An antibody Fv against a bacterial HicB-like antitoxin

The target is a bacterial protein containing a HicB-like antitoxin domain, with the sequence: MAAKKIATQRYNIIYRPEPEGGFTVLVPSLPGCITWGKTLPEAKKMAIEAIRLYIETLQEAGEAAPQDAEVLASSVDVPVVSNKNNRKPALSHA

The starting binder is an antibody Fv, numbered sequentially along its heavy and light chains: VH: EVQLQESGPGLVKPGGSLSLSCAASGFDFGHYSMSWVRQTPERGLEWVAYISHHGRESYAPSTVKGRFTVSRDNAKNTLYLQMNSLTSEDTAVYYCAASSLGLPSGFEYWGQGTLVTVSS VL: DIQMTQSPASLSASVGDRVTITCRASENIRVWLAWYQQKPGKSPKLLVYNARRLAEGVPSRFSGSGSGTDFSLTISSLQPEDFATYYCQHYNTFPYTFGSGTKLEIK

Predicted complex (target, then binder):
């Protein structure tokens, strides 16, 4: 078989600045695909590589690879009643 | 050389509390997720806590949820497990274990294990 | 929770034999499965991750296969140092769970 055609697939990523520096990258459509980079360009590079390997690992095993949907992201400012204590909520997972 | 070293063995009465620590060296601790895994001859291996590389996300199974709390201090390369309301069923060897970022992976590095005994 | 059913519970084999150990997940875990080796008095050692990938430093006589719900670990030519207990473990979703182990004894 001749070499397969390379196709570009879209995956949405979220950057999270860390208190200790650098950026964690989350890939919501690929559970467990989490990377980090010291700078935004490095974090993006690490994410692209991890995503590629994640998808290839599934494909090599004959498993379906998740596909991401088109998404729009935005931010809103919401007025809320002030909390003088400013405490975080209790742990919400697991 | 990678090393994970759990705190020394502990003996606790039922209902009591114990804190474990795991000192890490030889790898970039802040880029690994960490877990605690315990083992007995009767029940085998049981995962009991997970904490993300940044320490902001943690998970535990229902058997220990609410009693065990995992935390980490990346500046000190140390993982912690706080265990409360202990019963004899919590008697086990406790391991810390590490998984790298990127793809999901198994536990690449394991500590030597530390015995926790819950007995009167 | 995902149950990991491992078989056989124990087996005996001779040096040089081909040995296969199986692990079945109660639901689809795709490829998110690891195999561990544990010798008496030691911590577990990762052999295979993501069903098929060999961990660093693991001899090539070890191999993993499978996807979905059915997985296996094969030792192509059993060596005396391979007597141990072998565990599978999934990491598809929380909680992570282990199989009950397969004790491999060398004749």
């Amino acid at each position: 078989m001749a070499a397969k055609k390379i196709a570009t697939q879209r995956y949405n990523i979220i950057y999270r600045p860390e208190p200790e520096g650098g950026f964690t990258v989350l890939v919501p459509s690929l559970p467990g695909c989490i990377t980090w980079g010291k700078t935004l360009p490095e974090a993006k590079k690490m994410a692209i590589e991890a995503i590629r390997l994640y998808i290839e690992t599934l494909q090599e095993a004959g498993e379906a690879a998740p596909q991401d949907a088109e998404v729009l992201a935005s931010s809103v400012d919401v007025p809320v009643v002030s909390n003088k204590n400013n405490r975080k909520p209790a742990l919400s997972h697991a | 050389e990678v090393q994970l070293q759990e705190s020394g063995p502990g003996l606790v009465k039922p209902g009591g509390s114990l804190s474990l620590s795991c000192a890490a060296s030889g790898f970039d601790f802040g880029h690994y997720s960490m877990s605690w895994v315990r083992q007995t001859p009767e029940r085998g291996l049981e995962w009991v806590a997970y904490i993300s590389h940044h320490g902001r996300e943690s998970y535990a199974p229902s058997t220990v949820k609410g009693r065990f709390t995992v935390s980490r201090d990346n500046a000190k390369n140390t993982l912690y497990l706080q265990m409360n309301s202990l019963t004899s069923e919590d008697t086990a060897v406790y391991y810390c274990a590490a998984s790298s970022l990127g793809l999901p992976s198994g536990f690449e590095y394991w500590g030597q294990g530390t015995l926790v005994t819950v007995s009167s | 929770d995902i149950q990991m059913t491992q078989s056989p519970a124990s087996l005996s084999a001779s040096v040089g034999d081909r040995v296969t150990i199986t692990c079945r997940a109660s639901e689809n875990i795709r490829v998110w499965l690891a195999w561990y080796q544990q010798k008496p008095g030691k911590s577990p050692k990762l052999l295979v991750y993501n069903a098929r990938r060999l961990a660093e430093g693991v001899p090539s006589r070890f191999s993993g296969s499978g996807s979905g719900t059915d997985f296996s670990l094969t030792i192509s030519s059993l060596q005396p140092e391979d007597f141990a207990t072998y565990y599978c473990q999934h990491y598809n979703t929380f909680p992570y769970t282990f199989g009950s182990g397969t004790k491999l004894e060398i004749k």

The site spans target strands (Arg16 to Glu18, Thr24, Ile34 to Trp36), a helical face from Ala50 to Ala61, and adjoining loops. The heavy chain covers the strands and the start of that face, and the light chain continues along it to Glu63. All structures and binding effects here are computed estimates, untested by experiment. Each candidate is made from and compared with the working design, the best so far.

The first candidate combines heavy Arg56Tyr and light Arg52Ser. Arg56 forms a salt bridge with target Glu18 while lying against the like-charged Arg16, and Arg52 rests on target Ala61. The variant is predicted to be strongly affinity-lowering and is set aside. It yields no reliable pose; losing the salt bridge is a plausible cause, but either replacement could be responsible.

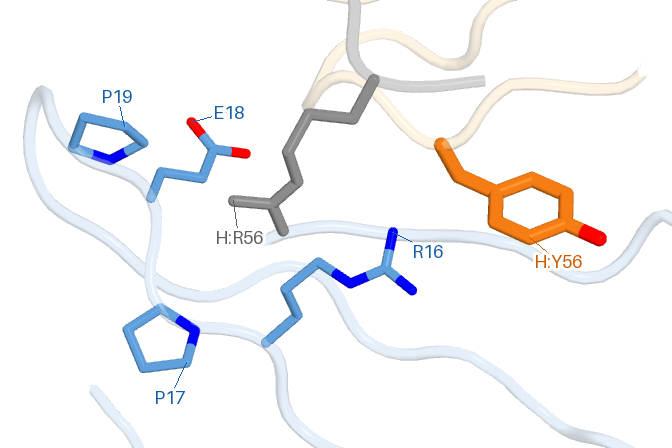
Heavy Arg56Tyr near target Arg16, Pro17, Glu18 and Pro19, with the old side chain gray, the new orange and target residues blue. Dashes in these pictures mark polar contacts in a single prediction; only those that persist from model to model count as bonds in the text.

Heavy Arg56His comes next, with heavy Pro104Ser, which replaces a ring lying against target Gly32 and Tyr54. The model suggests that the pair leaves affinity far lower than before. Again the binder cannot be placed with confidence. Histidine is shorter than arginine and mostly neutral, and serine lacks proline's rigidity, so both an ion pair and the shape of CDR-H3 may suffer.

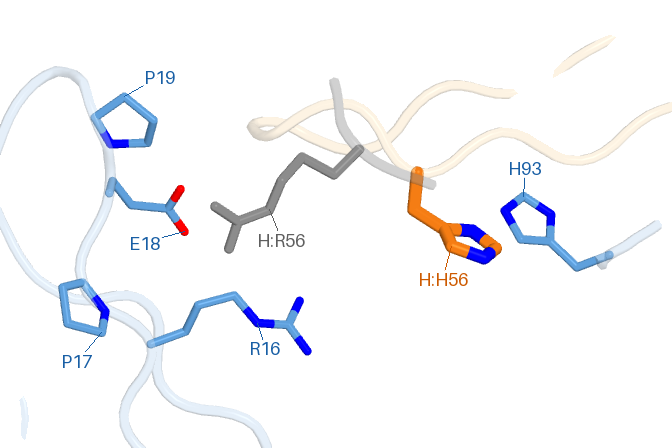
Heavy Arg56His, laid onto the earlier design's pose, near target Arg16, Pro17 and Glu18.

Heavy Ser58Arg and Tyr59Gly alter the edge of CDR-H2, where Ser58 grazes target Leu91 and Tyr59 has no persistent contact. It would seem from the prediction that affinity stays about where it was, and the working design stands. Neither new residue holds on to the target, which probably explains why such drastic changes matter so little.

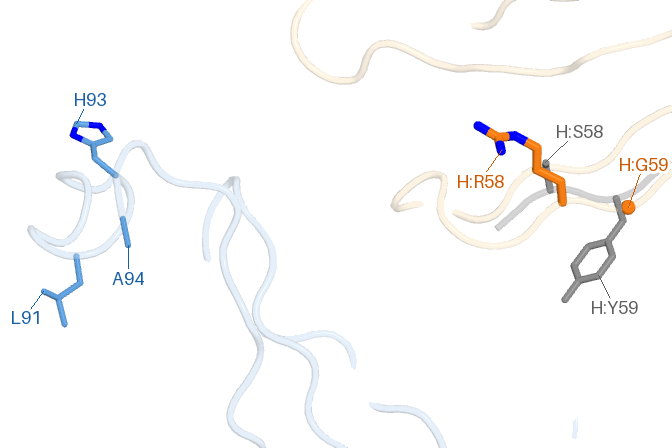
Heavy Ser58Arg and Tyr59Gly with target Leu91, His93 and Ala94.

Heavy Glu57Asn replaces the salt-bridge partner of target Arg16. Under this change, the interface is expected to become weaker, so Glu57 stays. Asparagine only brushes Arg16. Being shorter and uncharged, it apparently cannot stand in for the carboxylate.

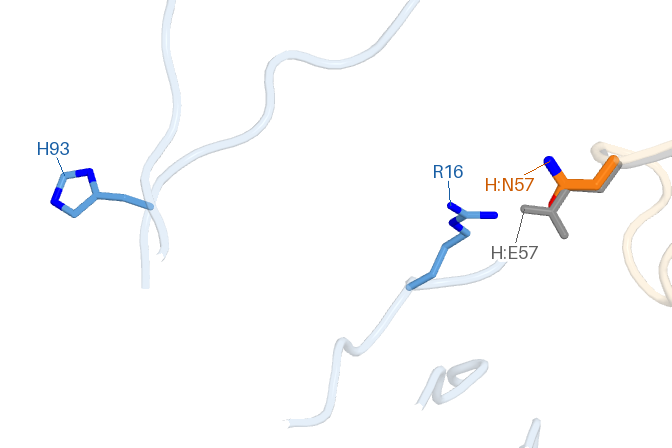
Heavy Glu57Asn with target Arg16 and His93.

Heavy His54Ser removes a ring that sits against target Glu18 and Thr24. Computed binding after this replacement is stronger, and the candidate becomes the working design. Serine makes only glancing contact with target Arg16 and Glu18, but heavy Arg56 gains a hydrogen bond to the backbone of target Pro17. The smaller residue may give its neighbor room to settle against the strand.

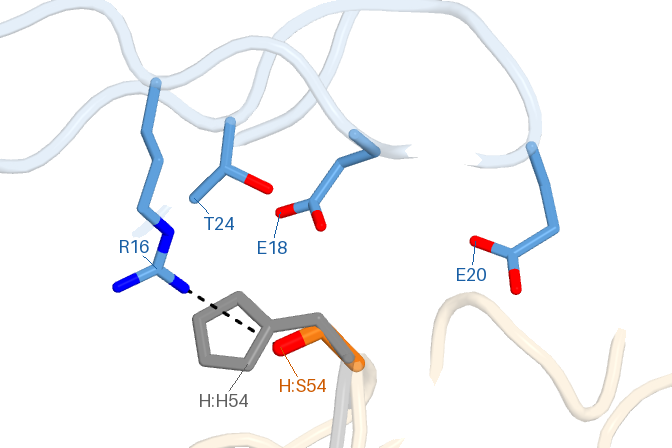
Heavy His54Ser with target Arg16, Glu18, Glu20 and Thr24.

Heavy Glu57Tyr puts an aromatic ring in place of the acid paired with target Arg16. This variant is predicted to be affinity-lowering and is not kept. Tyrosine lies against target Leu91 instead. As with asparagine, the likely cost is the lost charge pairing, which the new packing does not repay.

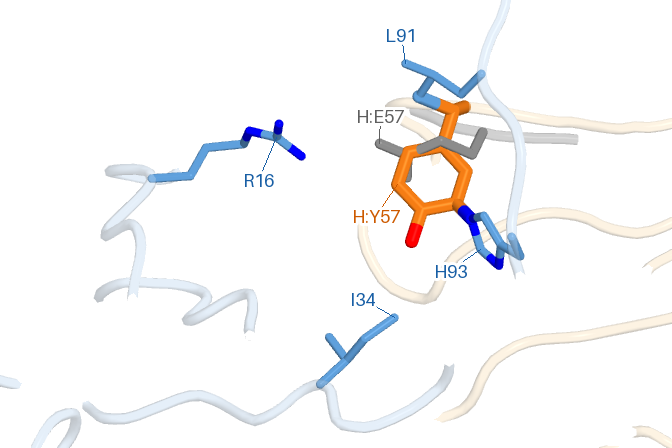
Heavy Glu57Tyr with target Arg16, Ile34, Leu91 and His93.

Heavy Glu57Leu is combined with heavy Gly102Glu. Glu57 pairs with target Arg16, and Gly102 makes a backbone-to-backbone hydrogen bond with target Ile34. The model suggests that these replacements leave affinity much lower, with no dependable pose. Leucine cannot form the salt bridge, and Glu102 may push a charge into largely nonpolar surroundings, though their shares cannot be separated.

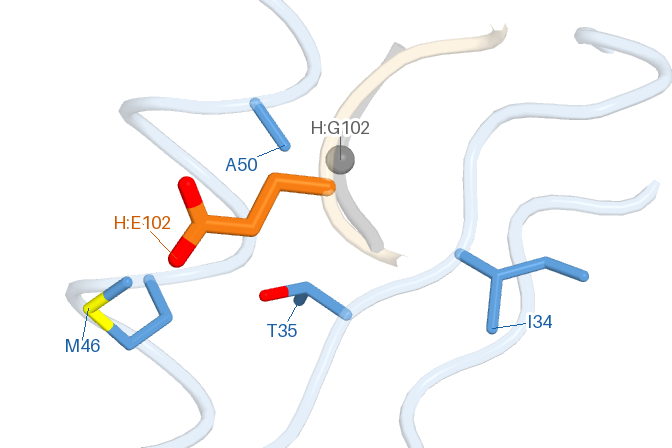
Heavy Gly102Glu with target Ile34, Thr35, Met46 and Ala50.

Heavy Leu103Asp changes the CDR-H3 residue that nestles against target Ala50, Leu53 and Tyr54. It would seem that modeled affinity ends up lower, and leucine remains. Aspartate scarcely reaches those residues. A short, charged side chain presumably prefers water to this hydrophobic patch.

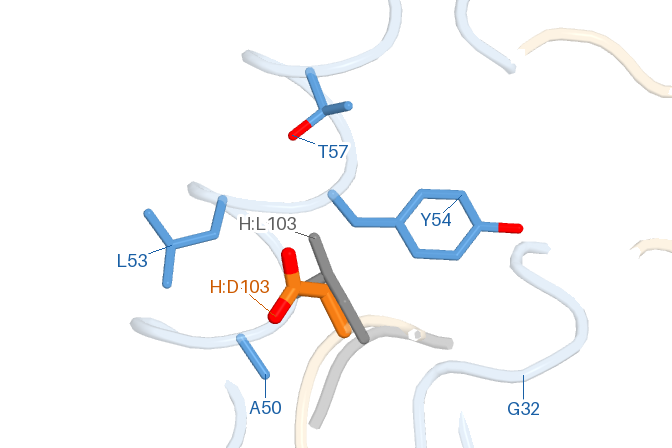
Heavy Leu103Asp with target Ala50, Leu53 and Tyr54.

Heavy Leu101Pro replaces a side chain lying across target Ile34 and Thr35. Under this replacement, the interface is predicted to weaken, and the working design is unchanged. Proline keeps only a faint contact with Ile34. Its ring probably lacks the reach to cover the strand, and it may also constrain the loop unfavorably.

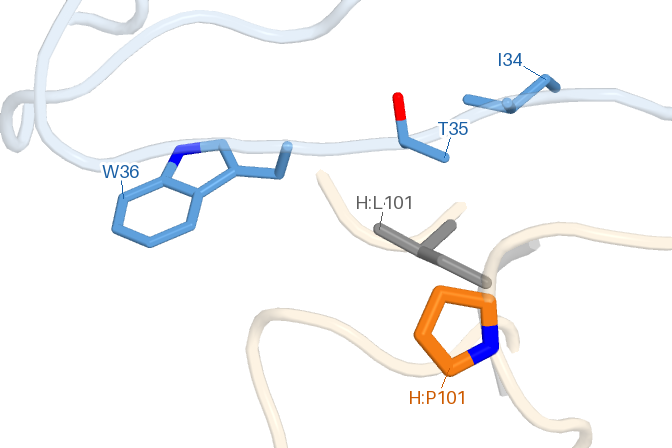
Heavy Leu101Pro with target Ile34, Thr35 and Trp36.

Heavy Ser33Arg is paired with light Arg30Ile. Ser33 has no lasting target contact, while Arg30 leans on target Leu58 and Glu63. Predicted binding after the pair is stronger, and both enter the working design. Arg33 hydrogen-bonds to the backbone of target Gly32, and Ile30 still lies against Glu63. Two light-chain hydrogen bonds disappear, from Ser67 to the target Ala61 backbone and from the Gly68 backbone to Glu63. Arginine's long reach may outweigh these losses, but neither replacement is tested alone.

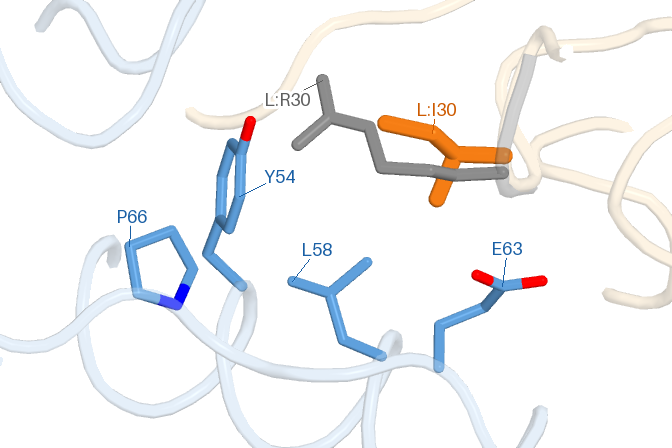
Light Arg30Ile with target Tyr54, Leu58, Glu63 and Pro66.

Heavy His31Ile and Gly102Met change, respectively, a residue resting on target Trp36 and the glycine bonded to the target Ile34 backbone. The variant is computed to be affinity-lowering and is dropped. Ile31 still meets Trp36, and Met102 keeps the backbone bond while adding contact with target Glu49 and Ala50. However, heavy Leu103 loses target Ala50, and light Arg52 loses target Ala61. Methionine may be displacing its neighbor, although a cost from Ile31 cannot be excluded.

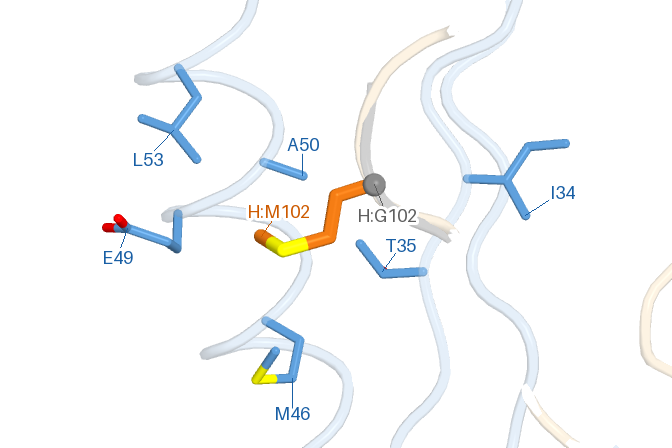
Heavy Gly102Met with target Ile34, Glu49, Ala50 and Leu53.

Heavy Arg56Tyr returns, now with heavy Leu101Phe. Arg56 engages target Arg16, Pro17 and Glu18, and Leu101 covers target Ile34 and Thr35. The model suggests that affinity falls far below that of the working design. Phe101 keeps those contacts and adds target Trp36, but Tyr56 makes no sustained contact, and the salt bridge from heavy Glu57 to target Arg16 is lost too. Every candidate lacking Arg56 fares poorly, which points to its importance, although each carries a second replacement.

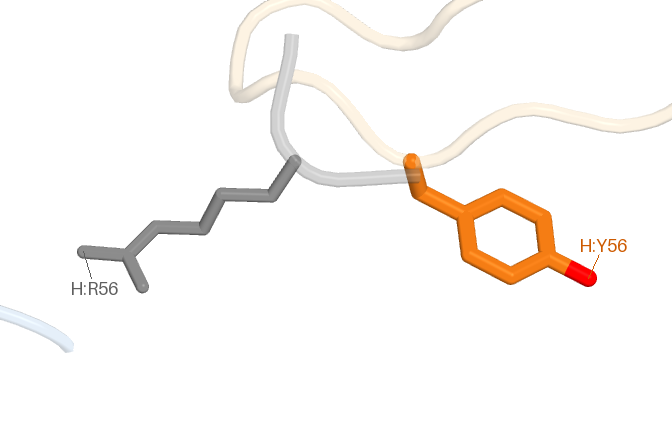
Heavy Arg56Tyr, with the old binder laid onto the new pose and no target residue close enough to be drawn.

Light Arg53His replaces a residue that hydrogen-bonds to target Thr57 and forms a salt bridge with Glu60. It would seem that predicted affinity is essentially unchanged, and Arg53 is retained. Histidine hydrogen-bonds to Glu60, which may be enough at this part of the helix.

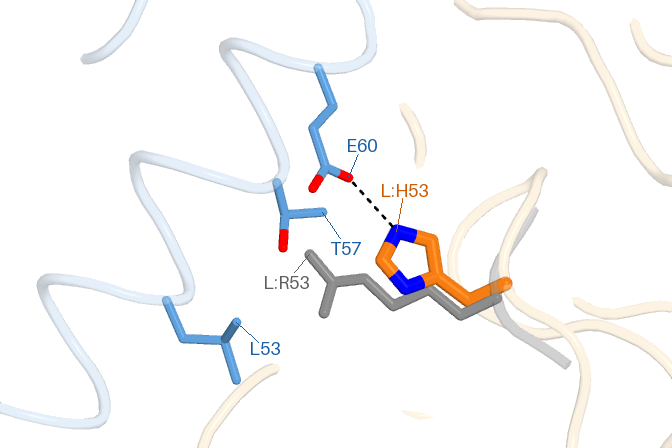
Light Arg53His with target Leu53, Thr57 and Glu60.

Light Val31Trp enlarges a CDR-L1 residue that lightly touches target Thr57, Leu58, Ala61 and Glu63. Under this replacement, the interface is expected to become much weaker, so valine stays. No trustworthy pose emerges. Valine's slight contacts may mark a confined space that cannot accommodate an indole ring.

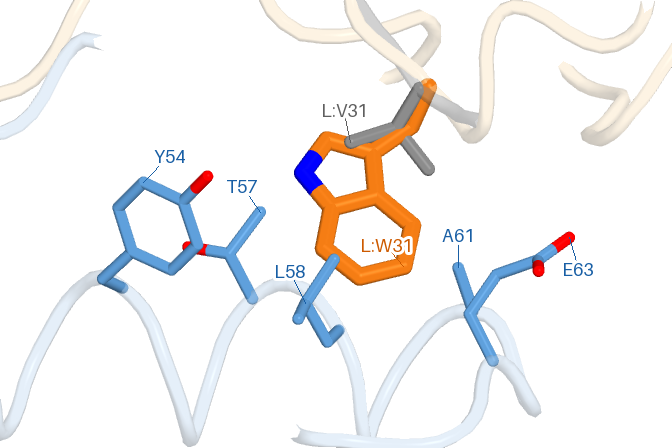
Light Val31Trp, laid onto the earlier design's pose, with target Thr57, Leu58, Ala61 and Glu63.

Heavy Ser99Thr and Leu103Pro both lie in CDR-H3. Ser99 has no regular target contact, while Leu103 occupies the patch formed by target Ala50, Leu53 and Tyr54. Modeled binding after the pair is stronger, and both are adopted. Thr99 remains clear of the target, and Pro103 covers the same patch. Unlike aspartate, proline keeps the contact nonpolar, and beside Pro104 it may stiffen the loop. The contacts alone do not explain the gain or show which replacement supplies it.

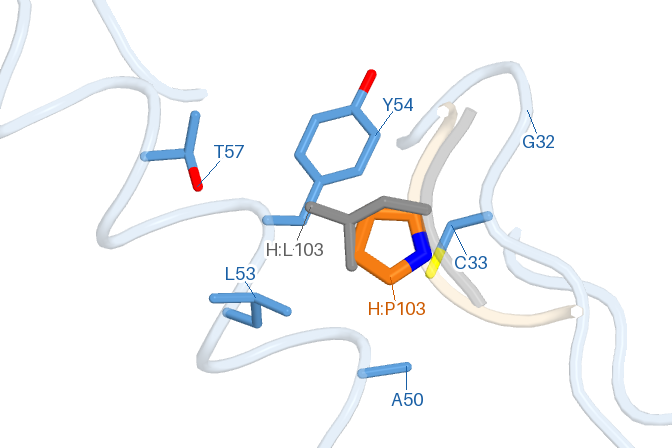
Heavy Leu103Pro with target Gly32, Ala50, Leu53 and Tyr54.

The best design overall carries heavy Ser33Arg, His54Ser, Ser99Thr and Leu103Pro, together with light Arg30Ile. It has a confidently modeled interface and is predicted to bind far better than the starting antibody.

Its sequence is: VH: EVQLQESGPGLVKPGGSLSLSCAASGFDFGHYRMSWVRQTPERGLEWVAYISHSGRESYAPSTVKGRFTVSRDNAKNTLYLQMNSLTSEDTAVYYCAATSLGPPSGFEYWGQGTLVTVSS VL: DIQMTQSPASLSASVGDRVTITCRASENIIVWLAWYQQKPGKSPKLLVYNARRLAEGVPSRFSGSGSGTDFSLTISSLQPEDFATYYCQHYNTFPYTFGSGTKLEIK

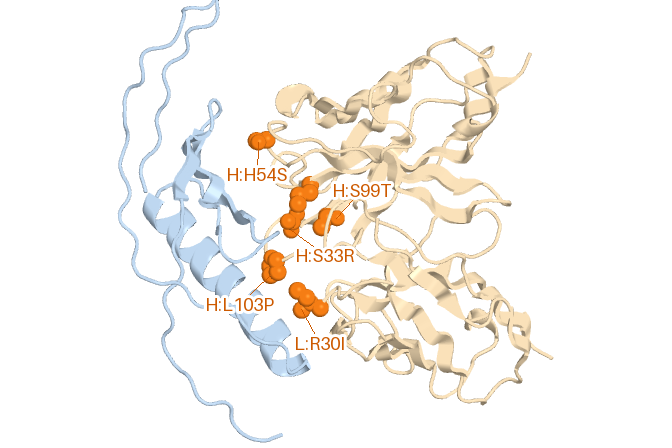
The final complex, with the target pale blue, the binder pale orange and side chains that differ from the start shown as orange spheres.

Against this target, the predictions favor complementary charges at the strands: heavy Arg56 for target Glu18 and heavy Glu57 for target Arg16, with a small residue at heavy 54. In CDR-H3 they favor leucine at 101 over target Ile34 and Thr35, glycine at 102 bonded to the Ile34 backbone, and nonpolar residues at 103 and 104 around target Tyr54. The best design uses proline at both, accompanied by Thr99. Heavy Arg33, which reaches the target Gly32 backbone, is favored together with light Ile30.

Heavy 58 and 59 appear tolerant, and light 53 accepts either arginine or histidine as a partner for target Glu60. The predictions disfavor neutralizing heavy 57, or placing aspartate at heavy 103, proline at heavy 101 or tryptophan at light 31. On the less direct evidence of paired replacements, they also argue against giving up heavy Arg56 or enlarging heavy Gly102.